# Tuning a nanobody against a DUF6314 protein

Our target is a DUF6314 domain-containing protein from Rhodobacterales, possibly just one domain of it: MLTLADFAGTWRLHRTIEDHLGPPGRFEGVASLRPEGDGLRYREDGVLRLGDGPAMAAHRDYLWHHAGDLIEVRFPDGRPFHAFRPEGCAPGTDHPCGLDLYRVTYDVTAWPAWGTEWVVTGPAKDYRMRSAYRRA

Our starting binder is a nanobody of 118 residues: EVQLQASGGGLVQPGGSLRLSCAASGITVEYFIMSWYRQAPGKQREVVATIINDDNIHYQDSVEGRFTISRDMAKNTVYLQMNSLKPEDTAVYFCNARSAYYERLNYWGQGTQVTVSS

Computed backbone of the complex, before any changes:
């Protein structure tokens, strides 16, 4: 079973978006997990392309901490997002947000390559996002 | 650079009509969730209409049946047709574009004033 420290460092990130309500998307970039307090700060930076549209710089941040055997992920303001077990290929905890539902799966079976899949549903959202991470 | 340029506001009598336009550059309106918001003095900004695609359009209850959101892909422009205007519709109207995927990809136009007075 991996620990929080195993994720520290810099990762090349490739992401695809399959959307029932919009265009296909791709993201290419870099994610970093760096010590902050008693956890890690996750930051991704890269370029998003939706359909045949223009390239758009995009980024986001999260806070990662141990929560027993789990890794808890929070938004930068400290609000909870989800938690996952860093072992095998398993679902993390769901994140309801208003009328939207964010469901995630983490796959660490090919470590140090790892990935996530988000399935997001709601009145204005119906998409699947797959992310692949490899050490930079 | 992303720019959203809202226009078409003005002064109208109750029962009148206006058409607001939001011309976008730096994004493709087809690929973003496009909304019109409004803000009356002393009130919070509120969503009026949202278009995800031509089959997925949402309106605030108070404007449904009177307002129509639409888009022109060739002009990369979103419209708000406002009919049967009431004094309660008086506000600054704002165009918004946001990504479903990255919350920080969220852009606002400058407001256009709509005044409905007898």
């Amino acid at each position: 079973m991996l620990t929080l420290a195993d994720f520290a460092g810099t990762w090349r990130l490739h992401r695809t978006i399959e959307d029932h309500l919009g265009p296909p998307g791709r993201f290419e970039g870099v994610a970093s997990l760096r010590p902050e307090g008693d956890g890690l700060r996750y930051r991704e930076d890269g370029v998003l392309r939706l359909g045949d549209g223009p390239a758009m710089a995009a980024h986001r941040d999260y806070l990662w901490h141990h929560a027993g055997d789990l890794i808890e992920v929070r938004f930068p303001d400290g609000r909870p997002f989800h938690a996952f077990r860093p072992e095998g290929c398993a679902p993390g905890t769901d994140h309801p947000c208003g009328l939207d539902l964010y469901r995630v799966t983490y796959d660490v079976t090919a470590w140090p390559a790892w990935g996530t899949e988000w399935v997001v549903t709601g009145p204005a959202k119906d998409y699947r996002m797959r992310s692949a991470y490899r050490r930079a | 650079e992303v720019q959203l340029q809202a226009s078409g506001g003005g002064l109208v009598q109750p029962g009148g009509s206006l058409r607001l336009s939001c011309a976008a550059s730096g994004i493709t309106v087809e690929y973003f969730i496009m909304s019109w918001y409004r803000q009356a003095p002393g009130k919070q900004r509120e969503v009026v209409a949202t278009i995800i695609n031509d089959d997925n359009i949402h309106y605030q209850d108070s404007v449904e049946g009177r307002f129509t959101i639409s888009r022109d892909m060739a002009k990369n422009t979103v419209y708000l047709q406002m009919n049967s205007l009431k004094p309660e519709d008086t506000a600054v109207y704002f165009c918004n574009a946001r990504s479903a995927y990255y919350e920080r990809l969220n852009y606002w136009g400058q407001g256009t004033q709509v005044t409905v007075s007898s």

The site includes target strands carrying R15, I17, D19, F27, E44, L48, L50, M56 through R60, K125, Y127 and M129, along with loops around L21, P54 and P123. The nanobody meets it with all three CDRs. Numbering runs sequentially along each chain, without an antibody scheme. Every structure and binding effect here is computed, and none is measured.

## 1. Y31->L and I33->Y

We begin in CDR1 with Y31->L and I33->Y, a pair predicted to be harmful. The binder's Y31 lies against target P23, L50 and G51 and hydrogen-bonds to D52, while its I33 has no steady partner. Leucine cannot make that bond, and tyrosine adds bulk at 33. The variant has no reliable pose, and either mutation could be responsible.

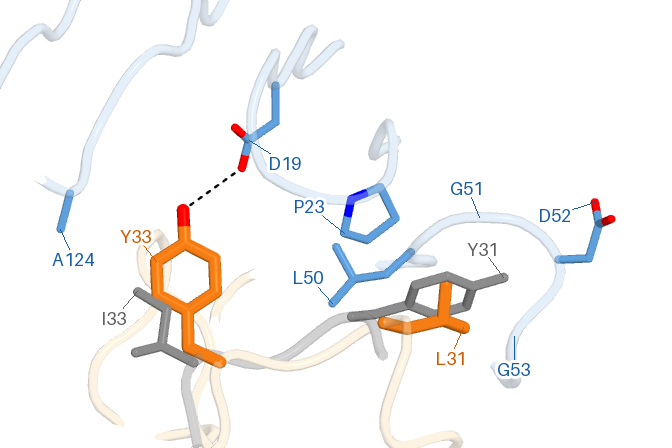
Y31->L and I33->Y near target P23, L50, D52 and A124, with old side chains in gray, new ones in orange and target residues in blue. Dashes in these pictures mark polar contacts in a single prediction; some don't hold up in repeat predictions, and the text doesn't count them.

## 2. Y31->W and Y101->R

Combine Y31->W with Y101->R, and the nanobody is predicted to bind far more weakly. Its Y101, in CDR3, nestles among target I17, D19, L50, Y127 and M129 and hydrogen-bonds to D19. Arginine would bring charge into largely nonpolar surroundings, a plausible cost. But position 31 changes too, and the binder's placement is uncertain.

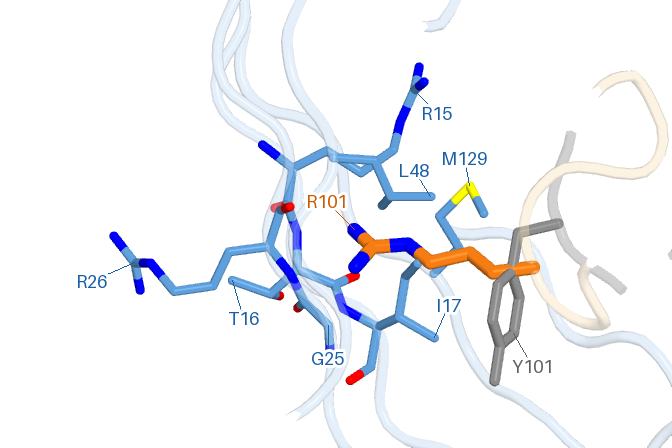
Y101->R, with the variant laid onto the earlier design's pose, near target R15, I17, L48 and M129.

## 3. Y102->D

On its own, Y102->D underperforms badly in silico. This CDR3 tyrosine hydrogen-bonds to target R15 and E44 and rests against F27, L48 and A58 through R60. With aspartate, no convincing pose emerges. Presumably the short side chain leaves that surface unfilled, and its negative charge may sit poorly near E44.

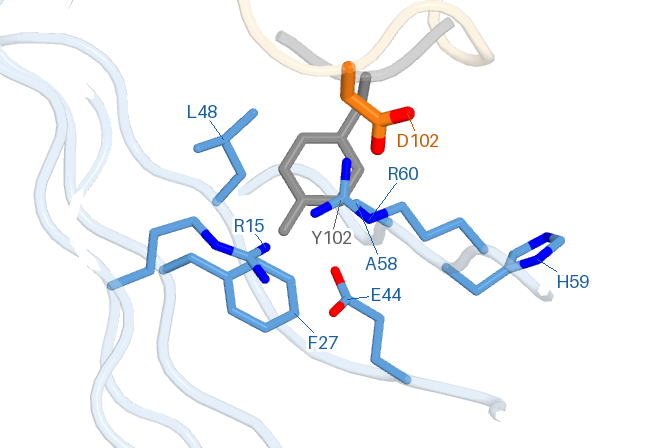
Y102->D among target R15, F27, E44, L48 and R60.

## 4. R104->K and L105->Y

Further along CDR3, R104->K with L105->Y is predicted to be harmful. The binder's R104 leans on target H59 and hydrogen-bonds to it, while its L105 only grazes L48, A57 and A58. Lysine keeps the charge with fewer ways to donate hydrogen bonds, and tyrosine needs more room. Without a dependable pose, we cannot say which matters.

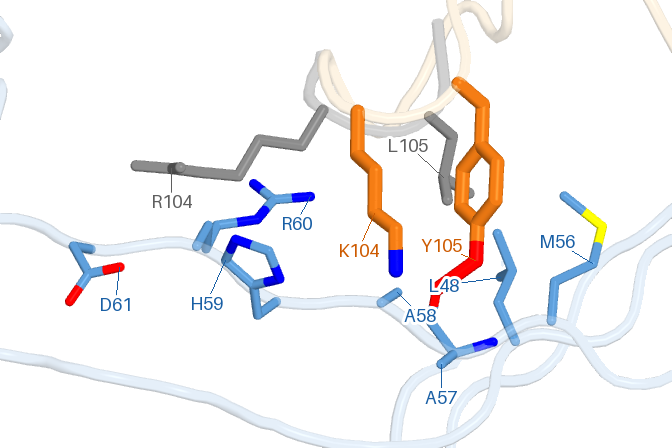
R104->K and L105->Y beside target L48, A57, A58 and H59.

## 5. Y31->I and R104->F

The variant carrying Y31->I and R104->F is predicted to bind much more weakly. Neither new side chain can hydrogen-bond, whereas the old ones bond to target D52 and H59, respectively. Those losses may explain the result, though the pose is too uncertain to check.

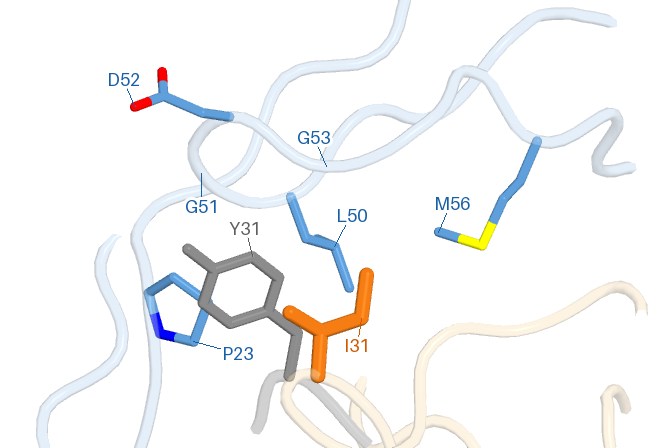
Y31->I near target P23, L50, D52 and M56.

## 6. Y31->I and R104->Y

Now pair Y31->I with R104->Y. This underperforms in silico against the starting design, again without a trustworthy pose. Notice that it differs from the previous variant by one hydroxyl and falls less far. That hints that a polar group suits binder position 104, whose original partner is target H59.

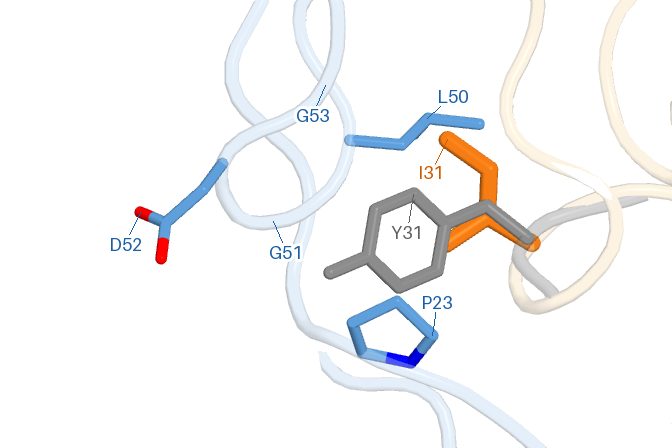
Y31->I near target P23, L50, G51 and D52.

## 7. Y31->W and Y102->D

Together, Y31->W and Y102->D are predicted to be very harmful, and the binder's position is unresolved. Both the tyrosine facing target D52 and the one bridging R15 and E44 are gone. Since Y102->D alone causes a large drop, we learn little about tryptophan.

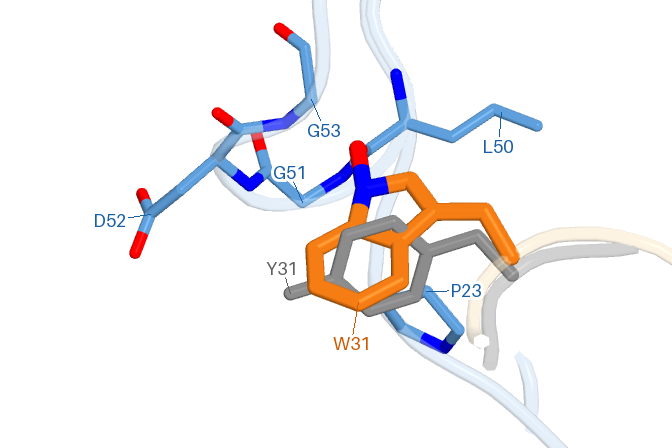
Y31->W beside target P23, L50, D52 and G53.

## 8. I52->V

We move to CDR2, where I52->V is predicted to be helpful. Isoleucine touches target A124, and valine, one carbon smaller, touches both A124 and L21. Elsewhere, the binder's H58 now rests on target P123 and hydrogen-bonds to its backbone, and the binder's A100 meets K125. The smaller side chain probably lets the surfaces settle closer. This variant becomes the best design so far.

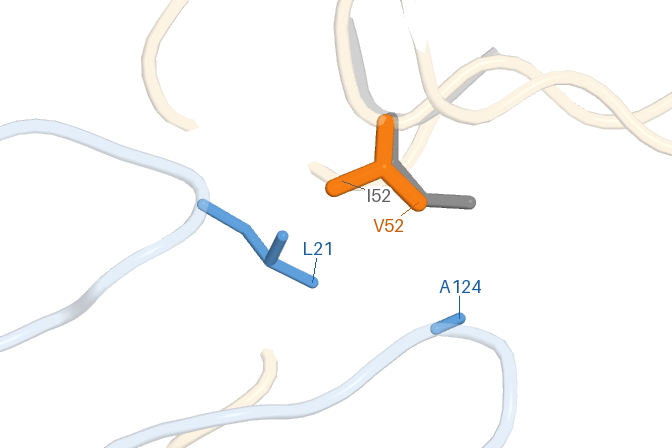
I52->V between target L21 and A124.

## 9. Y31->H and R104->N

Adding Y31->H and R104->N gives a variant predicted to bind more tightly. Histidine keeps tyrosine's contact with target P23 and L50, gives up G51 and G53, and shifts the hydrogen bond from the backbone of D52 to that of L50. Asparagine stays against target H59, as arginine does, and bonds to the backbone of both A57 and H59. The binder's L105 also gains contact with target M56.

Compact polar side chains seem well matched to this exposed backbone, although we cannot divide the credit. Both mutations carry forward.

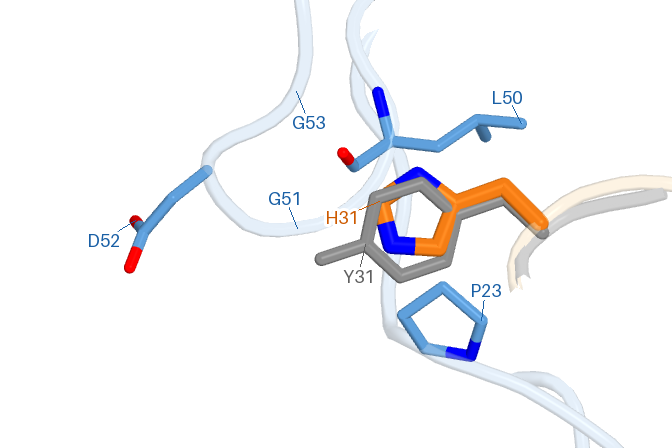
Y31->H beside target P23, L50, G51 and D52.

## 10. G26->K and I33->Y

Back in CDR1, G26->K with I33->Y underperforms by a wide margin in silico. Lysine, like glycine, merely brushes target P54. Tyrosine goes from isoleucine's faint touch on target A124 to a hydrogen bond with its backbone, plus contact with K125.

But look at the neighbors. The binder's H58 loses its bond to target P123, and its A100 loses both K125 and the bond to Y127. The larger ring may displace them, though replacing a flexible glycine could also contribute.

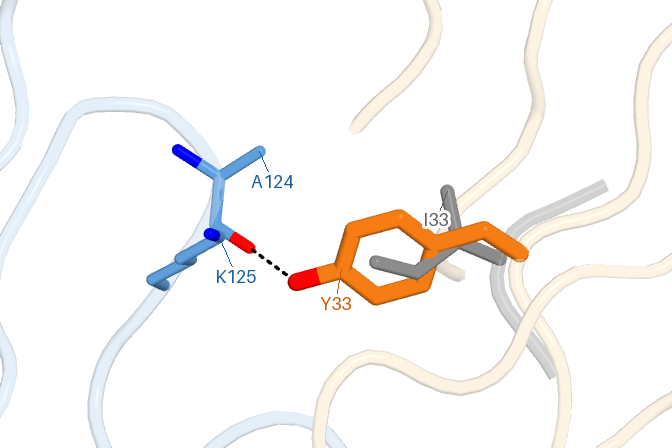
I33->Y next to target A124 and K125.

## 11. H58->F

The single CDR2 mutation H58->F is predicted to be harmful. Phenylalanine still lies on target P123 but cannot make histidine's hydrogen bond to the backbone. The binder's N56 loses its own bond to P123, and its A100 slips off target Y127. Apparently this position needs polarity as well as a ring.

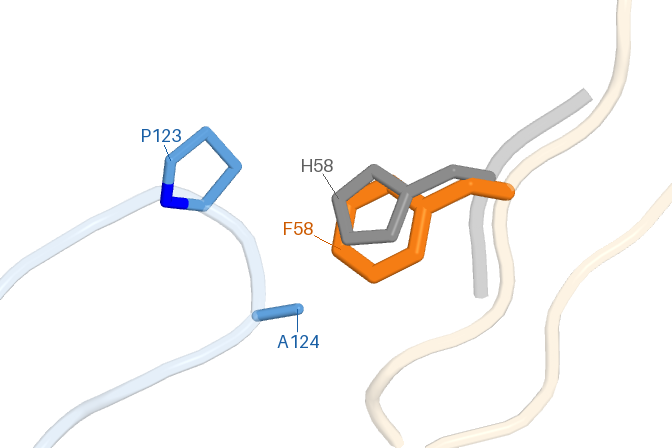
H58->F against target P123 and A124.

## 12. H31->W and Y101->L

With H31->W and Y101->L, we get a variant predicted to bind far more weakly, with no settled pose. Tryptophan may be too large where histidine bonds to the backbone of target L50. Leucine suits nonpolar neighbors such as target I17 and M129, but lacks tyrosine's broad ring and the hydroxyl for D19. The two effects cannot be separated.

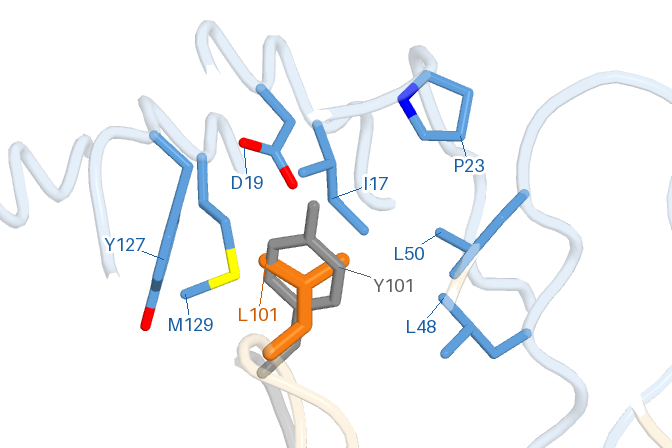
Y101->L among target I17, D19, L50, Y127 and M129.

## 13. I33->A and Y102->F

Next come I33->A and Y102->F, which are predicted to be strongly harmful. Alanine loses isoleucine's slight contact with target A124. Phenylalanine keeps tyrosine's nonpolar contacts, including F27 and L48, but loses the hydrogen bonds to R15 and E44. The binder's A100 also leaves target K125, and its Y101 loses a backbone bond to R60. The missing hydroxyl is the likelier cause, though I33->A may contribute.

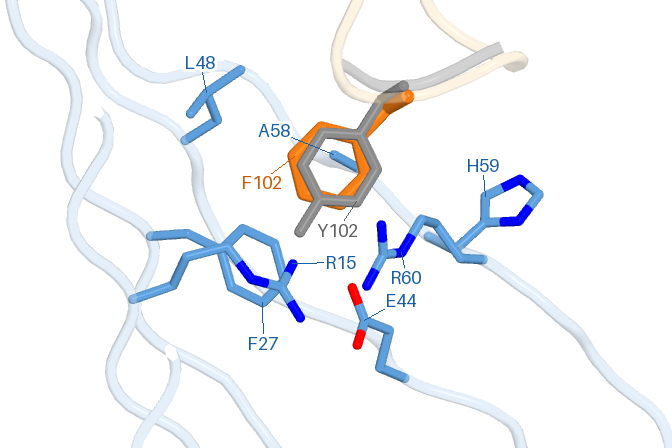
Y102->F among target R15, F27, E44 and L48.

## 14. T28->I and N56->R

The combination of T28->I in CDR1 and N56->R in CDR2 outperforms the best design so far in silico. Threonine only skims target G53 and P54, while isoleucine sits against P54. Asparagine bonds to the backbone of target P123; arginine keeps that bond, adds one to the backbone of G122, and lays its long chain against L21 and P123.

The binder's I33 and N104 also settle against target A124 and A58, respectively. Either mutation could account for the gain, and both are kept.

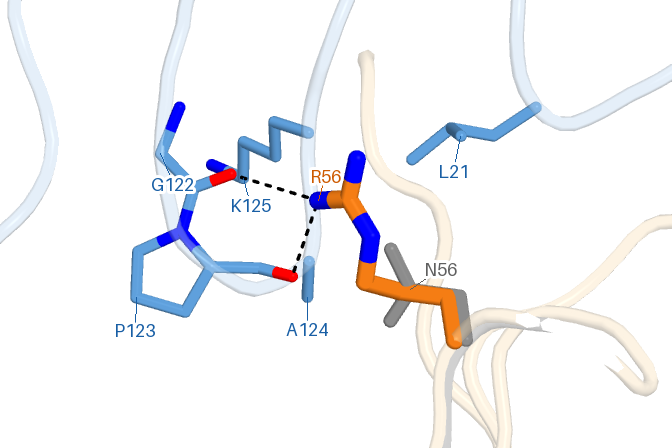
N56->R beside target L21, G122 and P123.

## 15. R56->P and A100->D

Taken together, R56->P and A100->D underperform in silico. In CDR3, aspartate keeps alanine's contact with target K125 and Y127, forms a salt bridge with K125, and hydrogen-bonds to Y127 and the target's own Y102. Proline, however, holds none of arginine's contacts with target L21, G122 and P123.

The binder's I57 gains target A124, but its I33 loses A124, V52 loses L21, and H58 loses its bond to P123. The disruption in CDR2 may outweigh the salt bridge, though neither mutation is tested alone.

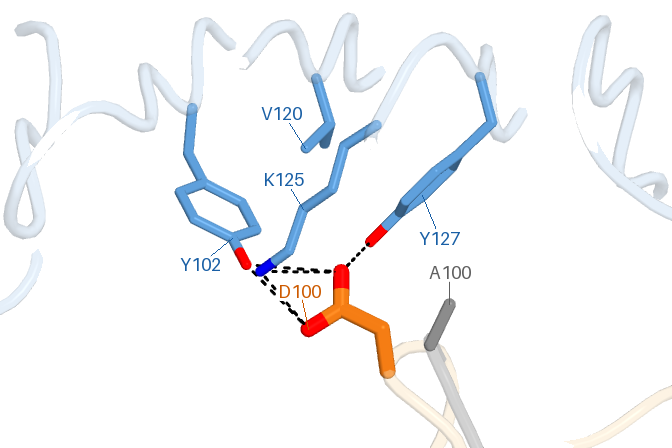
A100->D near target Y102, K125 and Y127.

## What this target wants

The best design overall is variant 14, carrying T28->I, Y31->H, I52->V, N56->R and R104->N. It is predicted to bind far more tightly than the start, with a confidently modelled interface.

Its sequence is: EVQLQASGGGLVQPGGSLRLSCAASGIIVEHFIMSWYRQAPGKQREVVATIVNDDRIHYQDSVEGRFTISRDMAKNTVYLQMNSLKPEDTAVYFCNARSAYYENLNYWGQGTQVTVSS

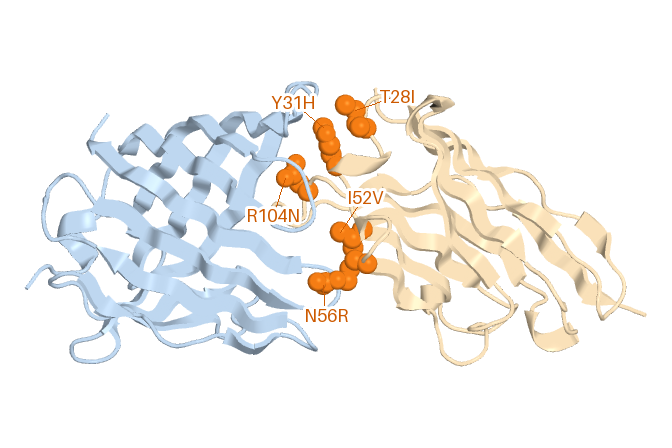
The final complex, with the target in pale blue, the binder in pale orange and side chains that differ from the start as orange spheres.

So what do the predictions favor? At the center, they favor tyrosines at binder positions 101 and 102, with rings against nonpolar surface and hydroxyls meeting target D19, R15 and E44. Every variant replacing either falls sharply, although only 102 is changed alone.

Around that center, they favor side chains that hydrogen-bond to the target's backbone: the binder's H31 to L50, N104 to A57 and H59, and N53, R56 and H58 to the loops at L21 and P123. Modest nonpolar residues complete the fit, with the binder's V52 between target L21 and A124, I33 on A124, and I28 on P54.

The predictions argue against aspartate at binder position 102 and phenylalanine at 58. With less certainty, because these mutations come in pairs, they discourage tyrosine at 33, proline at 56 and purely nonpolar side chains at 31 and 104. A new hydrogen bond or salt bridge does not make a variant better here when neighboring contacts are lost along the way.